An arginine on a loop of the target, methylated-DNA--protein-cysteine methyltransferase from Sordariomycetes, marked the site recognized by this antibody Fv. In the starting design, two VH aspartates lay against it. CDR-H3 reached a proline- and alanine-rich loop and a glycine-rich loop, while VL lay mostly along a helix. All structures and binding effects described here were computed, not measured.

Target sequence: MTVTKSTSTIPSRSIPLPSPLQTSARGTPFERSVWALTCQIPPGSFSTYAILAARLKSSPRAVGNALRRNPFAPAVPCHRVVATGGTLGGFKGKIARRDGEGITLQEKRTLLRKEGVKFDAVSGKVLGTPFTAFV

Starting design: VH: EVQLQQSGPELVKPGASVKMSCKASGYTFTDYKIHWVKQKPGQGLEWIGYIDPDNGNTKYNEKFKGKATLTSDKSSSTAYMELSSLASEDSAVYYCARERGEYSIYYWGQGTLVTVSA VL: NIMMTQSPSSLAVSAGEKVTMSCKSSQSLYNSTFLLDLLAWYQQKPGQSPKLLIYWGSIRASGVPDRFTGSGSGTDFTLTISSVQAEDLAVYYCHQTNSGHTFGGGTKLEIK

Predicted starting complex, target first:
């Protein structure tokens, strides 16, 4: 069993919104709330649709739909949100990307691996404890 | 399916201006920047700039400031480039292209040929 | 202000041969925020628009055959075609997006 780090070693607690969120009015208020929370997840960590949904008093499906609509990938790091249990797809573990929108499952896996997230070799699920330290 | 349909070829005289269009379909136009790229006959690709249709913000290659003007129209899902004070070195194919995410150009229009003839 | 240099400027090979071509940048293309090399390769066949082959240094775009491989990091990148096909006749361009946007000068591939 391998424990992955749950937080970044970078000393900032308040991560500014990425430039696209600061300069664009794109997205509904709910979508923007999801994207802003997502920006708080440091590289090398991940969180879950369920955790974000609980924070926003919403559902994992609604969070997944908002992340599917993210036009700012990877600057708004939707790839860092996975299903409970570590599956990379949207709600129910399925890929929810349309051509030309968001990021693909391949891109999500690539970004997570480069950030140091570990995967189970057999199941393909992410390993480690989800990030929960949202502000 | 994402498509970028560009306006047809232009034959123009030195000193004139030309405005070409790039009509986007298959996605939400305001979600992604549109880039413009120049290619002179038999030569390589040169980045001109981009426009963000969501807010109208532009960024230009310094070589094209004063030469190219990028605009867009949300209601018609169309990006435009105007080239001013045309000279023979402006004869080229001009592409519009849409990025995928922040850091990769993925979808290209078919190009608009501009010929500047004395 | 990142300069991109491609080599060779052209080459001709027989079908089935392996081809490598080089793209070098004047500054690192590694982006420490995303932990990625922001380097792409485009194929432009005669009379056609450019087509994305490789992005993030080594990831194939959708529909690109696995004979195309991007490799390298930092300032030195290579596109490899493991067994060249007749339809690979094209000019190949690298493109950096780490600081502004710069295309390389291109490598023209001809098939004998």
């Amino acid at each position: 069993m391998t424990v992955t780090k749950s937080t970044s070693t970078i000393p900032s607690r308040s991560i500014p919104l990425p430039s696209p969120l600061q300069t664009s009015a794109r997205g509904t208020p709910f979508e923007r709330s999801v994207w802003a929370l997502t920006c708080q997840i440091p590289p090398g960590s991940f969180s879950t649709y369920a955790i974000l949904a609980a924070r926003l008093k919403s559902s994992p499906r609604a969070v997944g739909n908002a992340l599917r609509r993210n036009p700012f990938a990877p600057a708004v790091p939707c790839h860092r949100v996975v299903a409970t249990g570590g599956t990379l797809g949207g709600f129910k573990g399925k890929i929810a990307r349309r051509d030309g929108e968001g990021i693909t499952l391949q891109e999500k896996r690539t970004l997570l691996r480069k950030e140091g997230v570990k995967f189970d070799a057999v199941s393909g699920k992410v390993l480690g404890t989800p990030f929960t330290a949202f502000v | 399916e994402v498509q970028l349909q560009q306006s047809g070829p232009e034959l123009v005289k030195p000193g004139a201006s030309v405005k070409m269009s790039c009509k986007a379909s298959g996605y939400t136009f305001t979600d992604y920047k549109i880039h413009w790229v120049k290619q002179k006959p038999g030569q390589g690709l040169e980045w001109i700039g981009y426009i963000d249709p969501d807010n109208g913000n532009t960024k230009y290659n310094e070589k094209f400031k004063g030469k190219a003007t990028l605009t867009s129209d949300k209601s018609s899902s169309t990006a435009y480039m105007e080239l001013s004070s045309l000279a023979s070195e402006d004869s080229a194919v001009y592409y519009c292209a849409r990025e995928r995410g922040e850091y990769s150009i993925y979808y290209w229009g078919q190009g608009t040929l501009v010929t500047v003839s004395a | 202000n990142i300069m991109m240099t491609q080599s060779p400027s052209s080459l001709a090979v027989s079908a089935g041969e392996k081809v490598t071509m080089s793209c070098k940048s004047s500054q690192s293309l590694y982006n420490s925020t995303f932990l990625l090399d922001l380097l792409a390769w485009y194929q432009q066949k005669p009379g056609q628009s450019p087509k994305l082959l490789i992005y993030w240094g080594s990831i194939r775009a959708s529909g690109v055959p696995d004979r195309f491989t991007g490799s390298g990091s930092g300032t030195d990148f290579t596109l490899t075609i493991s067994s060249v096909q007749a339809e690979d006749l094209a000019v190949y361009y690298c493109h950096q997006t780490n600081s502004g946007h710069t295309f390389g000068g291109g490598t023209k591939l001809e098939i004998k």

Numbering is sequential along each chain and follows no antibody scheme. Antibody residues are labelled VH or VL, and unlabelled residues belong to the target.

## Variant 1: VH 31

Mutating VH Asp31 to Glu, in CDR-H1, left predicted binding about the same. The aspartate had formed salt bridges with Arg26 and Arg69 and packed against Arg26 and Pro71. Glutamate kept the Arg69 bridge and made a backbone hydrogen bond to Arg26, but approached the like-charged Glu101. The starting design remained the running best.

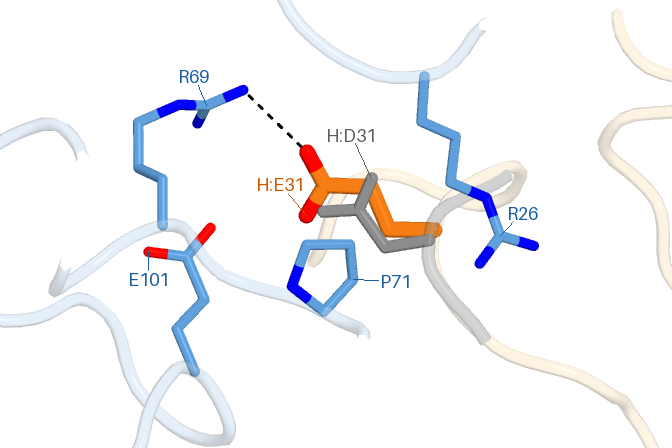
VH Asp31 to Glu, with the old side chain gray, the new one orange, and target Arg26, Arg69, Pro71 and Glu101 blue. Each close-up shows one of several predicted models, with close polar atoms joined by dashes; only those that persist from model to model count as bonds in the text.

## Variant 2: VH 101

With VH Gly101 to Leu in CDR-H3, the design was predicted to bind more tightly and became the running best. Glycine had grazed Pro71 and Ala73, whereas leucine brushed Ala73, Gly102, Ile103 and Glu107. The antibody shifted, losing contacts that included the VH Asp31 salt bridge to Arg69. Leucine may have filled empty space, but such light contacts do not clearly explain the gain.

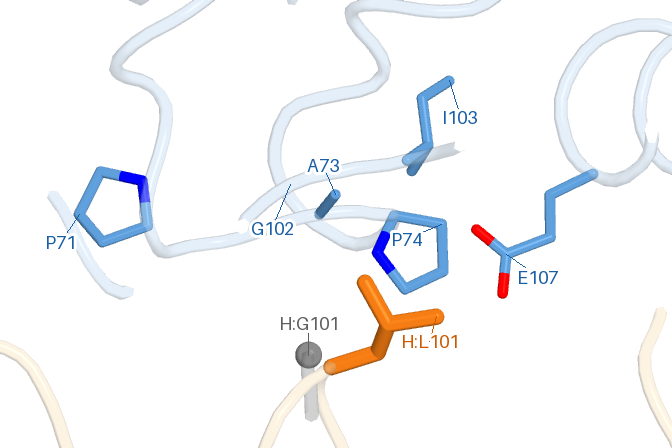
VH Gly101 to Leu, with target Ala73, Gly102, Ile103 and Glu107.

## Variant 3: VH 32

The predicted effect of VH Tyr32 to Ile was neutral, and it was not kept. In the running best, tyrosine only skimmed Arg26, Pro71 and Glu101. Isoleucine skimmed the first two, so little was lost.

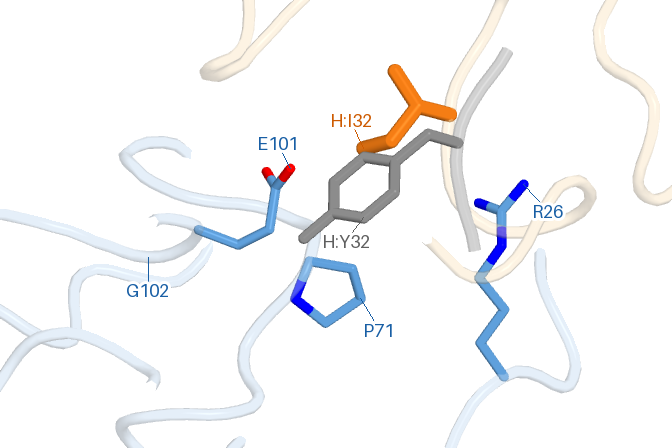
VH Tyr32 to Ile, with target Arg26, Pro71 and Glu101.

## Variant 4: VH 101

VH Leu101 to Phe made no clear difference to predicted binding. The ring turned leucine's light contacts with Ala73 and Glu107 into packing, yet the added bulk brought no evident benefit. Leucine stayed.

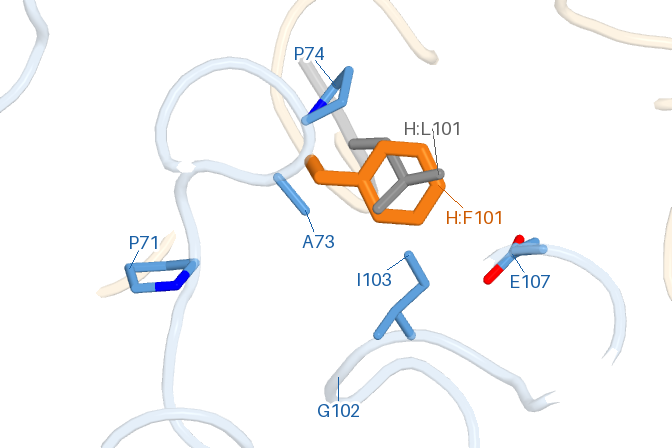
VH Leu101 to Phe, with target Ala73, Ile103 and Glu107.

## Variant 5: VH 54

The variant carrying VH Asp54 to Ala, in CDR-H2, was expected to bind about as well and was set aside. Alanine gave up a hydrogen bond to Ser24 and packing against Arg26. These may have been worth little, since polar contacts often just repay the cost of displacing water.

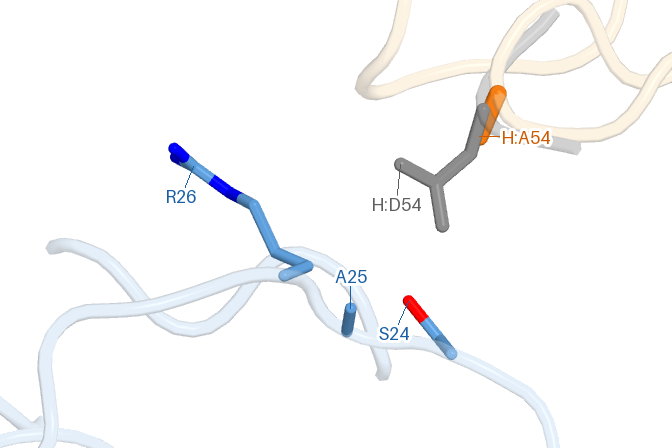
VH Asp54 to Ala, with target Ser24, Ala25 and Arg26.

## Variant 6: VH 101 and VL 55

Combining VH Leu101 to Lys with VL Tyr55 to Asn was expected to give a weaker binder, so both were dropped. Lysine engaged more than leucine had, packing against Ala73 and Ile103, hydrogen-bonding to the Gly102 backbone and pairing with Glu107. Asparagine, however, lost the framework tyrosine's hydrogen bond and packing with Glu107, and the antibody shifted. That loss may have outweighed the new salt bridge, though the pair cannot isolate either effect.

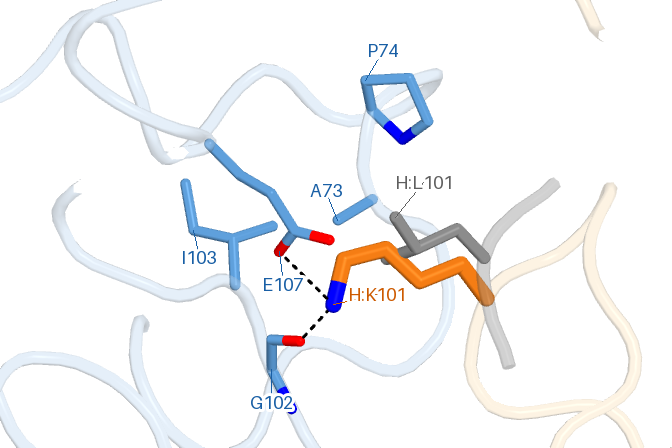
VH Leu101 to Lys, with target Ala73, Gly102, Ile103 and Glu107.

## Variant 7: VH 31

VH Asp31 to Phe had a large positive predicted effect and joined the running best. Aspartate, by now without salt bridges, had packed only against Pro71. Phenylalanine kept the backbone hydrogen bond to Arg26 and spread across Arg26, Gly27, Trp35, Arg69 and Pro71, while VH Thr28 gained a hydrogen bond to Arg69. Arginines offer flat faces and hydrocarbon stems as well as charge, which probably explains why a ring suited this patch.

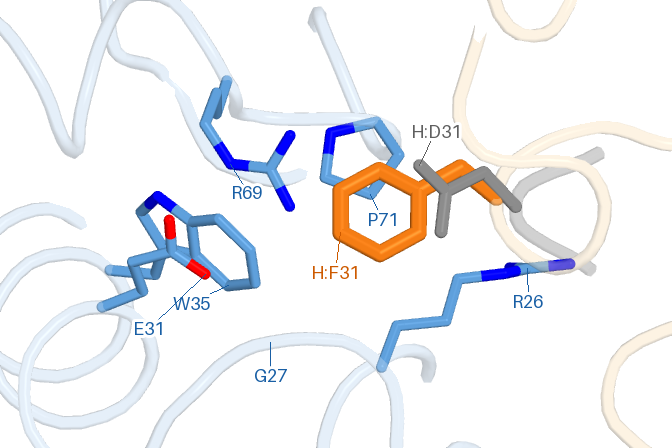
VH Asp31 to Phe, with target Arg26, Gly27, Trp35, Arg69 and Pro71.

## Variant 8: VH 102 and VL 59

Together, VH Glu102 to Leu and VL Ile59 to Leu gave a design predicted to bind more tightly, and both were carried forward. VH Leu102 packed against Pro74, replacing glutamate's contact with Phe72 and its backbone hydrogen bond to Ala73. In CDR-L2, where isoleucine had hardly reached the helix, VL Leu59 settled onto Gln106, Glu107 and Thr110. VH Leu101 also gained packing, and VH Asp54 a salt bridge to Arg26. Better nonpolar fit is a plausible cause, but neither mutation can be credited alone.

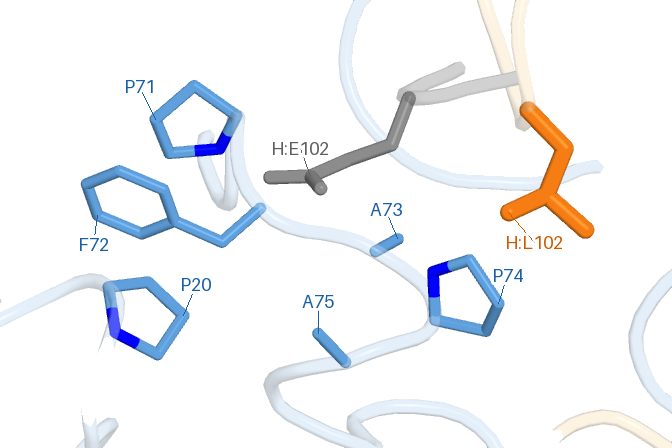
VH Glu102 to Leu, with target Phe72, Ala73 and Pro74.

## Variant 9: VH 106

Predicted binding held steady with VH Tyr106 to Phe, which was not adopted. Tyrosine had no lasting target contact and phenylalanine only grazed Glu107, suggesting a peripheral position.

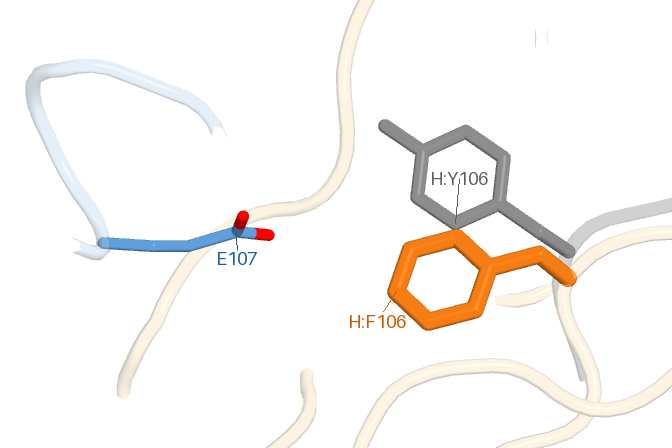
VH Tyr106 to Phe, with target Glu107.

## Variant 10: VH 106 and VL 34

Pairing VH Tyr106 to Phe with VL Phe34 to Tyr had a neutral predicted effect, and neither was kept. VH Phe106 again brushed Glu107. In CDR-L1, either ring covered Pro74 and Ala75, and the added hydroxyl found no target partner.

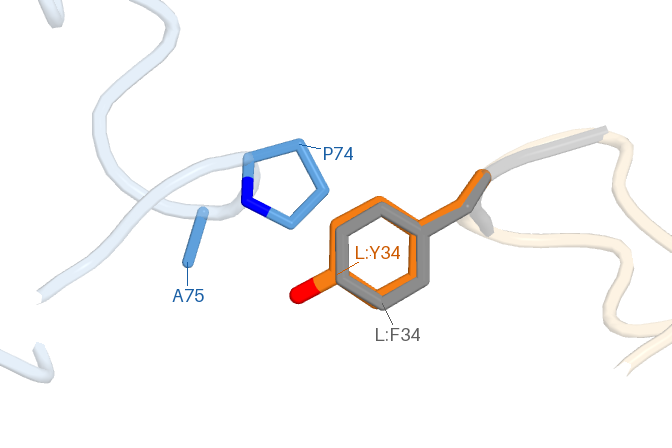
VL Phe34 to Tyr, with target Pro74 and Ala75.

## Variant 11: VH 107

After VH Tyr107 to His, expected affinity was much the same. Histidine lost tyrosine's packing against Gly100, so that contact apparently contributed little. Tyrosine was retained.

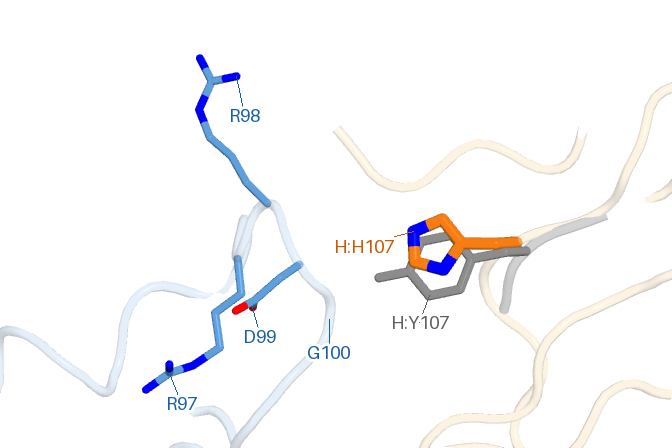
VH Tyr107 to His, with target Arg97, Arg98, Asp99 and Gly100.

## Variant 12: VH 54 and VL 34

A variant with VH Asp54 to Glu and VL Phe34 to Tyr was predicted to match the running best and did not replace it. Glutamate preserved aspartate's contacts, adding packing against Ser24 and a hydrogen bond to the Ala25 backbone. Tyrosine kept Pro74 but lost Ala75.

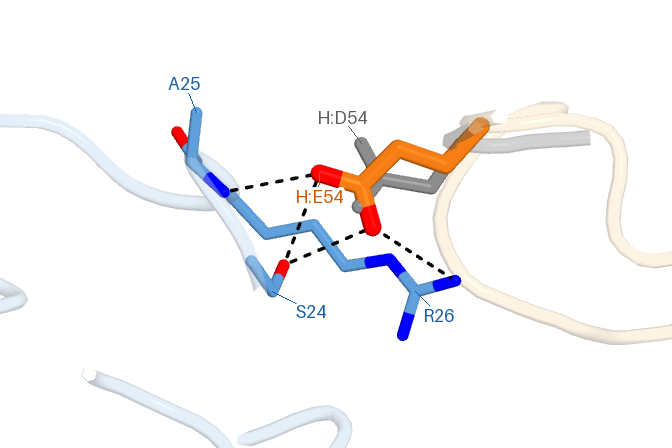
VH Asp54 to Glu, with target Ser24, Ala25 and Arg26.

## Variant 13: VH 107

VH Tyr107 to Trp left modelled binding essentially unchanged and was passed over. The larger ring rested on Gly100, as tyrosine had, and reached nothing new.

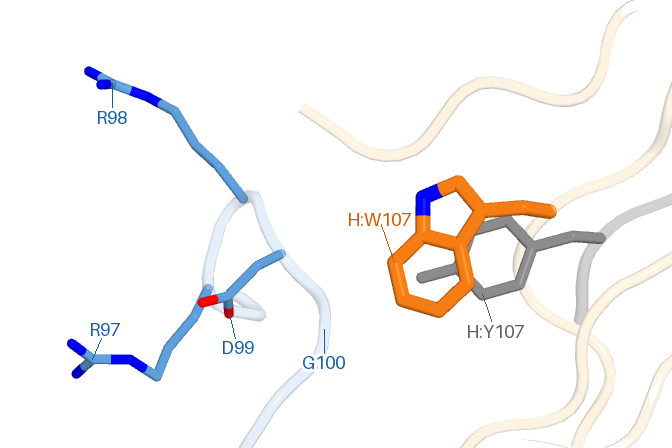
VH Tyr107 to Trp, with target Arg97 through Gly100.

## Variant 14: VH 107

For VH Tyr107 to Phe, the predicted effect was neutral, so tyrosine stayed. Packing against Gly100 survived, suggesting that the hydroxyl was dispensable here.

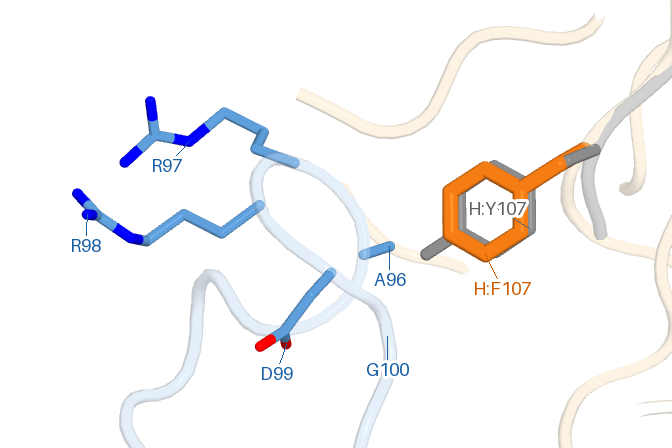
VH Tyr107 to Phe, with target Ala96 through Gly100.

## Variant 15: VL 55

With VL Tyr55 to Trp, the design was predicted to bind more weakly and was discarded. Tryptophan still packed against Glu107 but lost tyrosine's hydrogen bond to it, and VH Arg100 came near the like-charged Arg97. Asparagine had lost the same bond in variant 6, so this hydroxyl probably mattered.

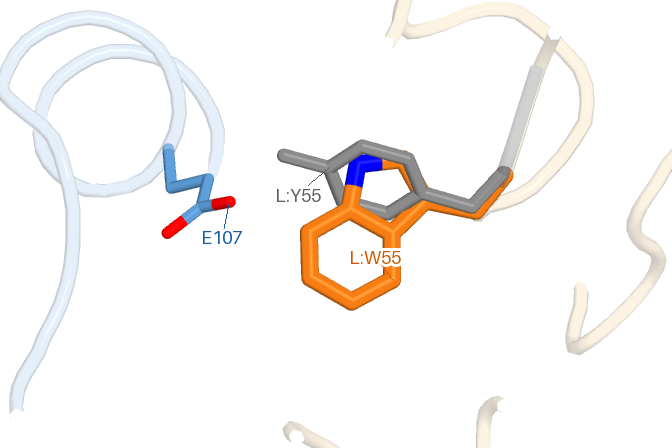
VL Tyr55 to Trp, with target Glu107.

## Variant 16: VH 54 and VL 97

VH Asp54 to Glu plus VL Thr97 to Tyr produced no clear change in predicted binding, and neither was adopted. Glutamate again extended the contacts with Ser24 and Ala25. In CDR-L3, neither threonine nor tyrosine steadily touched the target.

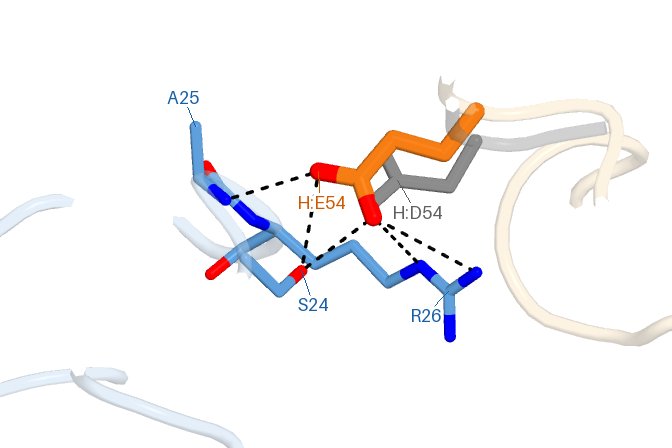
VH Asp54 to Glu, with target Ser24, Ala25 and Arg26.

## Variant 17: VH 101

VH Leu101 to Phe, made on the current running best, was expected to bind about equally well. The ring kept leucine's packing against Ala73 and Ile103 and added Pro71 and Gly102. As in variant 4, leucine seemed large enough, and it stayed.

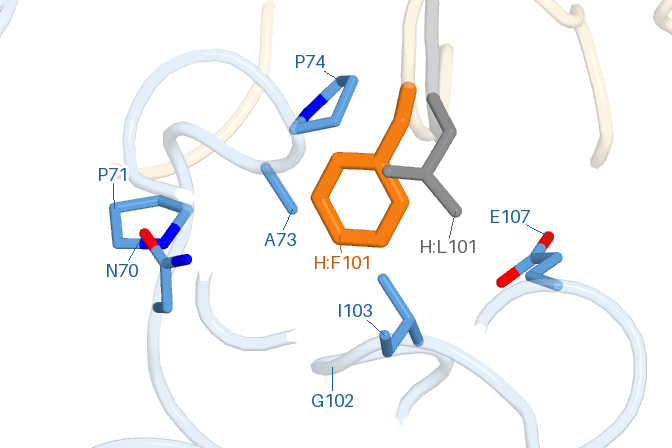
VH Leu101 to Phe, with target Pro71, Ala73, Gly102 and Ile103.

## What this target wants

The overall best was variant 8, predicted to bind far more tightly than the start, with a confidently modelled interface. It carried VH Asp31 to Phe, VH Gly101 to Leu, VH Glu102 to Leu and VL Ile59 to Leu.

Final design: VH: EVQLQQSGPELVKPGASVKMSCKASGYTFTFYKIHWVKQKPGQGLEWIGYIDPDNGNTKYNEKFKGKATLTSDKSSSTAYMELSSLASEDSAVYYCARERLLYSIYYWGQGTLVTVSA VL: NIMMTQSPSSLAVSAGEKVTMSCKSSQSLYNSTFLLDLLAWYQQKPGQSPKLLIYWGSLRASGVPDRFTGSGSGTDFTLTISSVQAEDLAVYYCHQTNSGHTFGGGTKLEIK

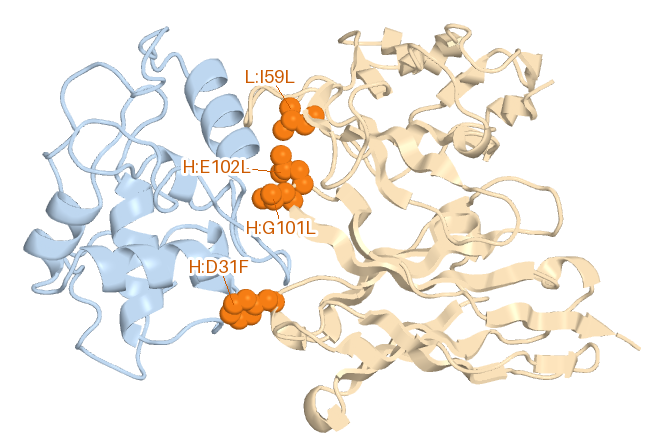
The final complex, with the target pale blue, the antibody pale orange and the mutated side chains as orange spheres.

The predictions favor, above all, an aromatic ring rather than an acid at VH 31, against Arg26, Arg69 and Pro71. They also favor a hydrophobic side chain at VH 101, beside Ala73 and Ile103, where leucine sufficed. Leucines at VH 102, on Pro74, and VL 59, on the helix, were favored as a pair. Glu107 appears best served by the hydroxyl of VL Tyr55, alongside a salt bridge from VH Arg100. That arginine went untested, as did VL Leu35, VL Leu36 and VL Trp56, which covered the helix.

Mutations at VH 32, 54, 106 and 107, and paired ones at VL 34 and 97, offered no predicted gain, even when they added contacts. The predictions argue against leaving glycine at VH 101 and against replacing VL Tyr55 with a side chain that loses its hydrogen bond to Glu107.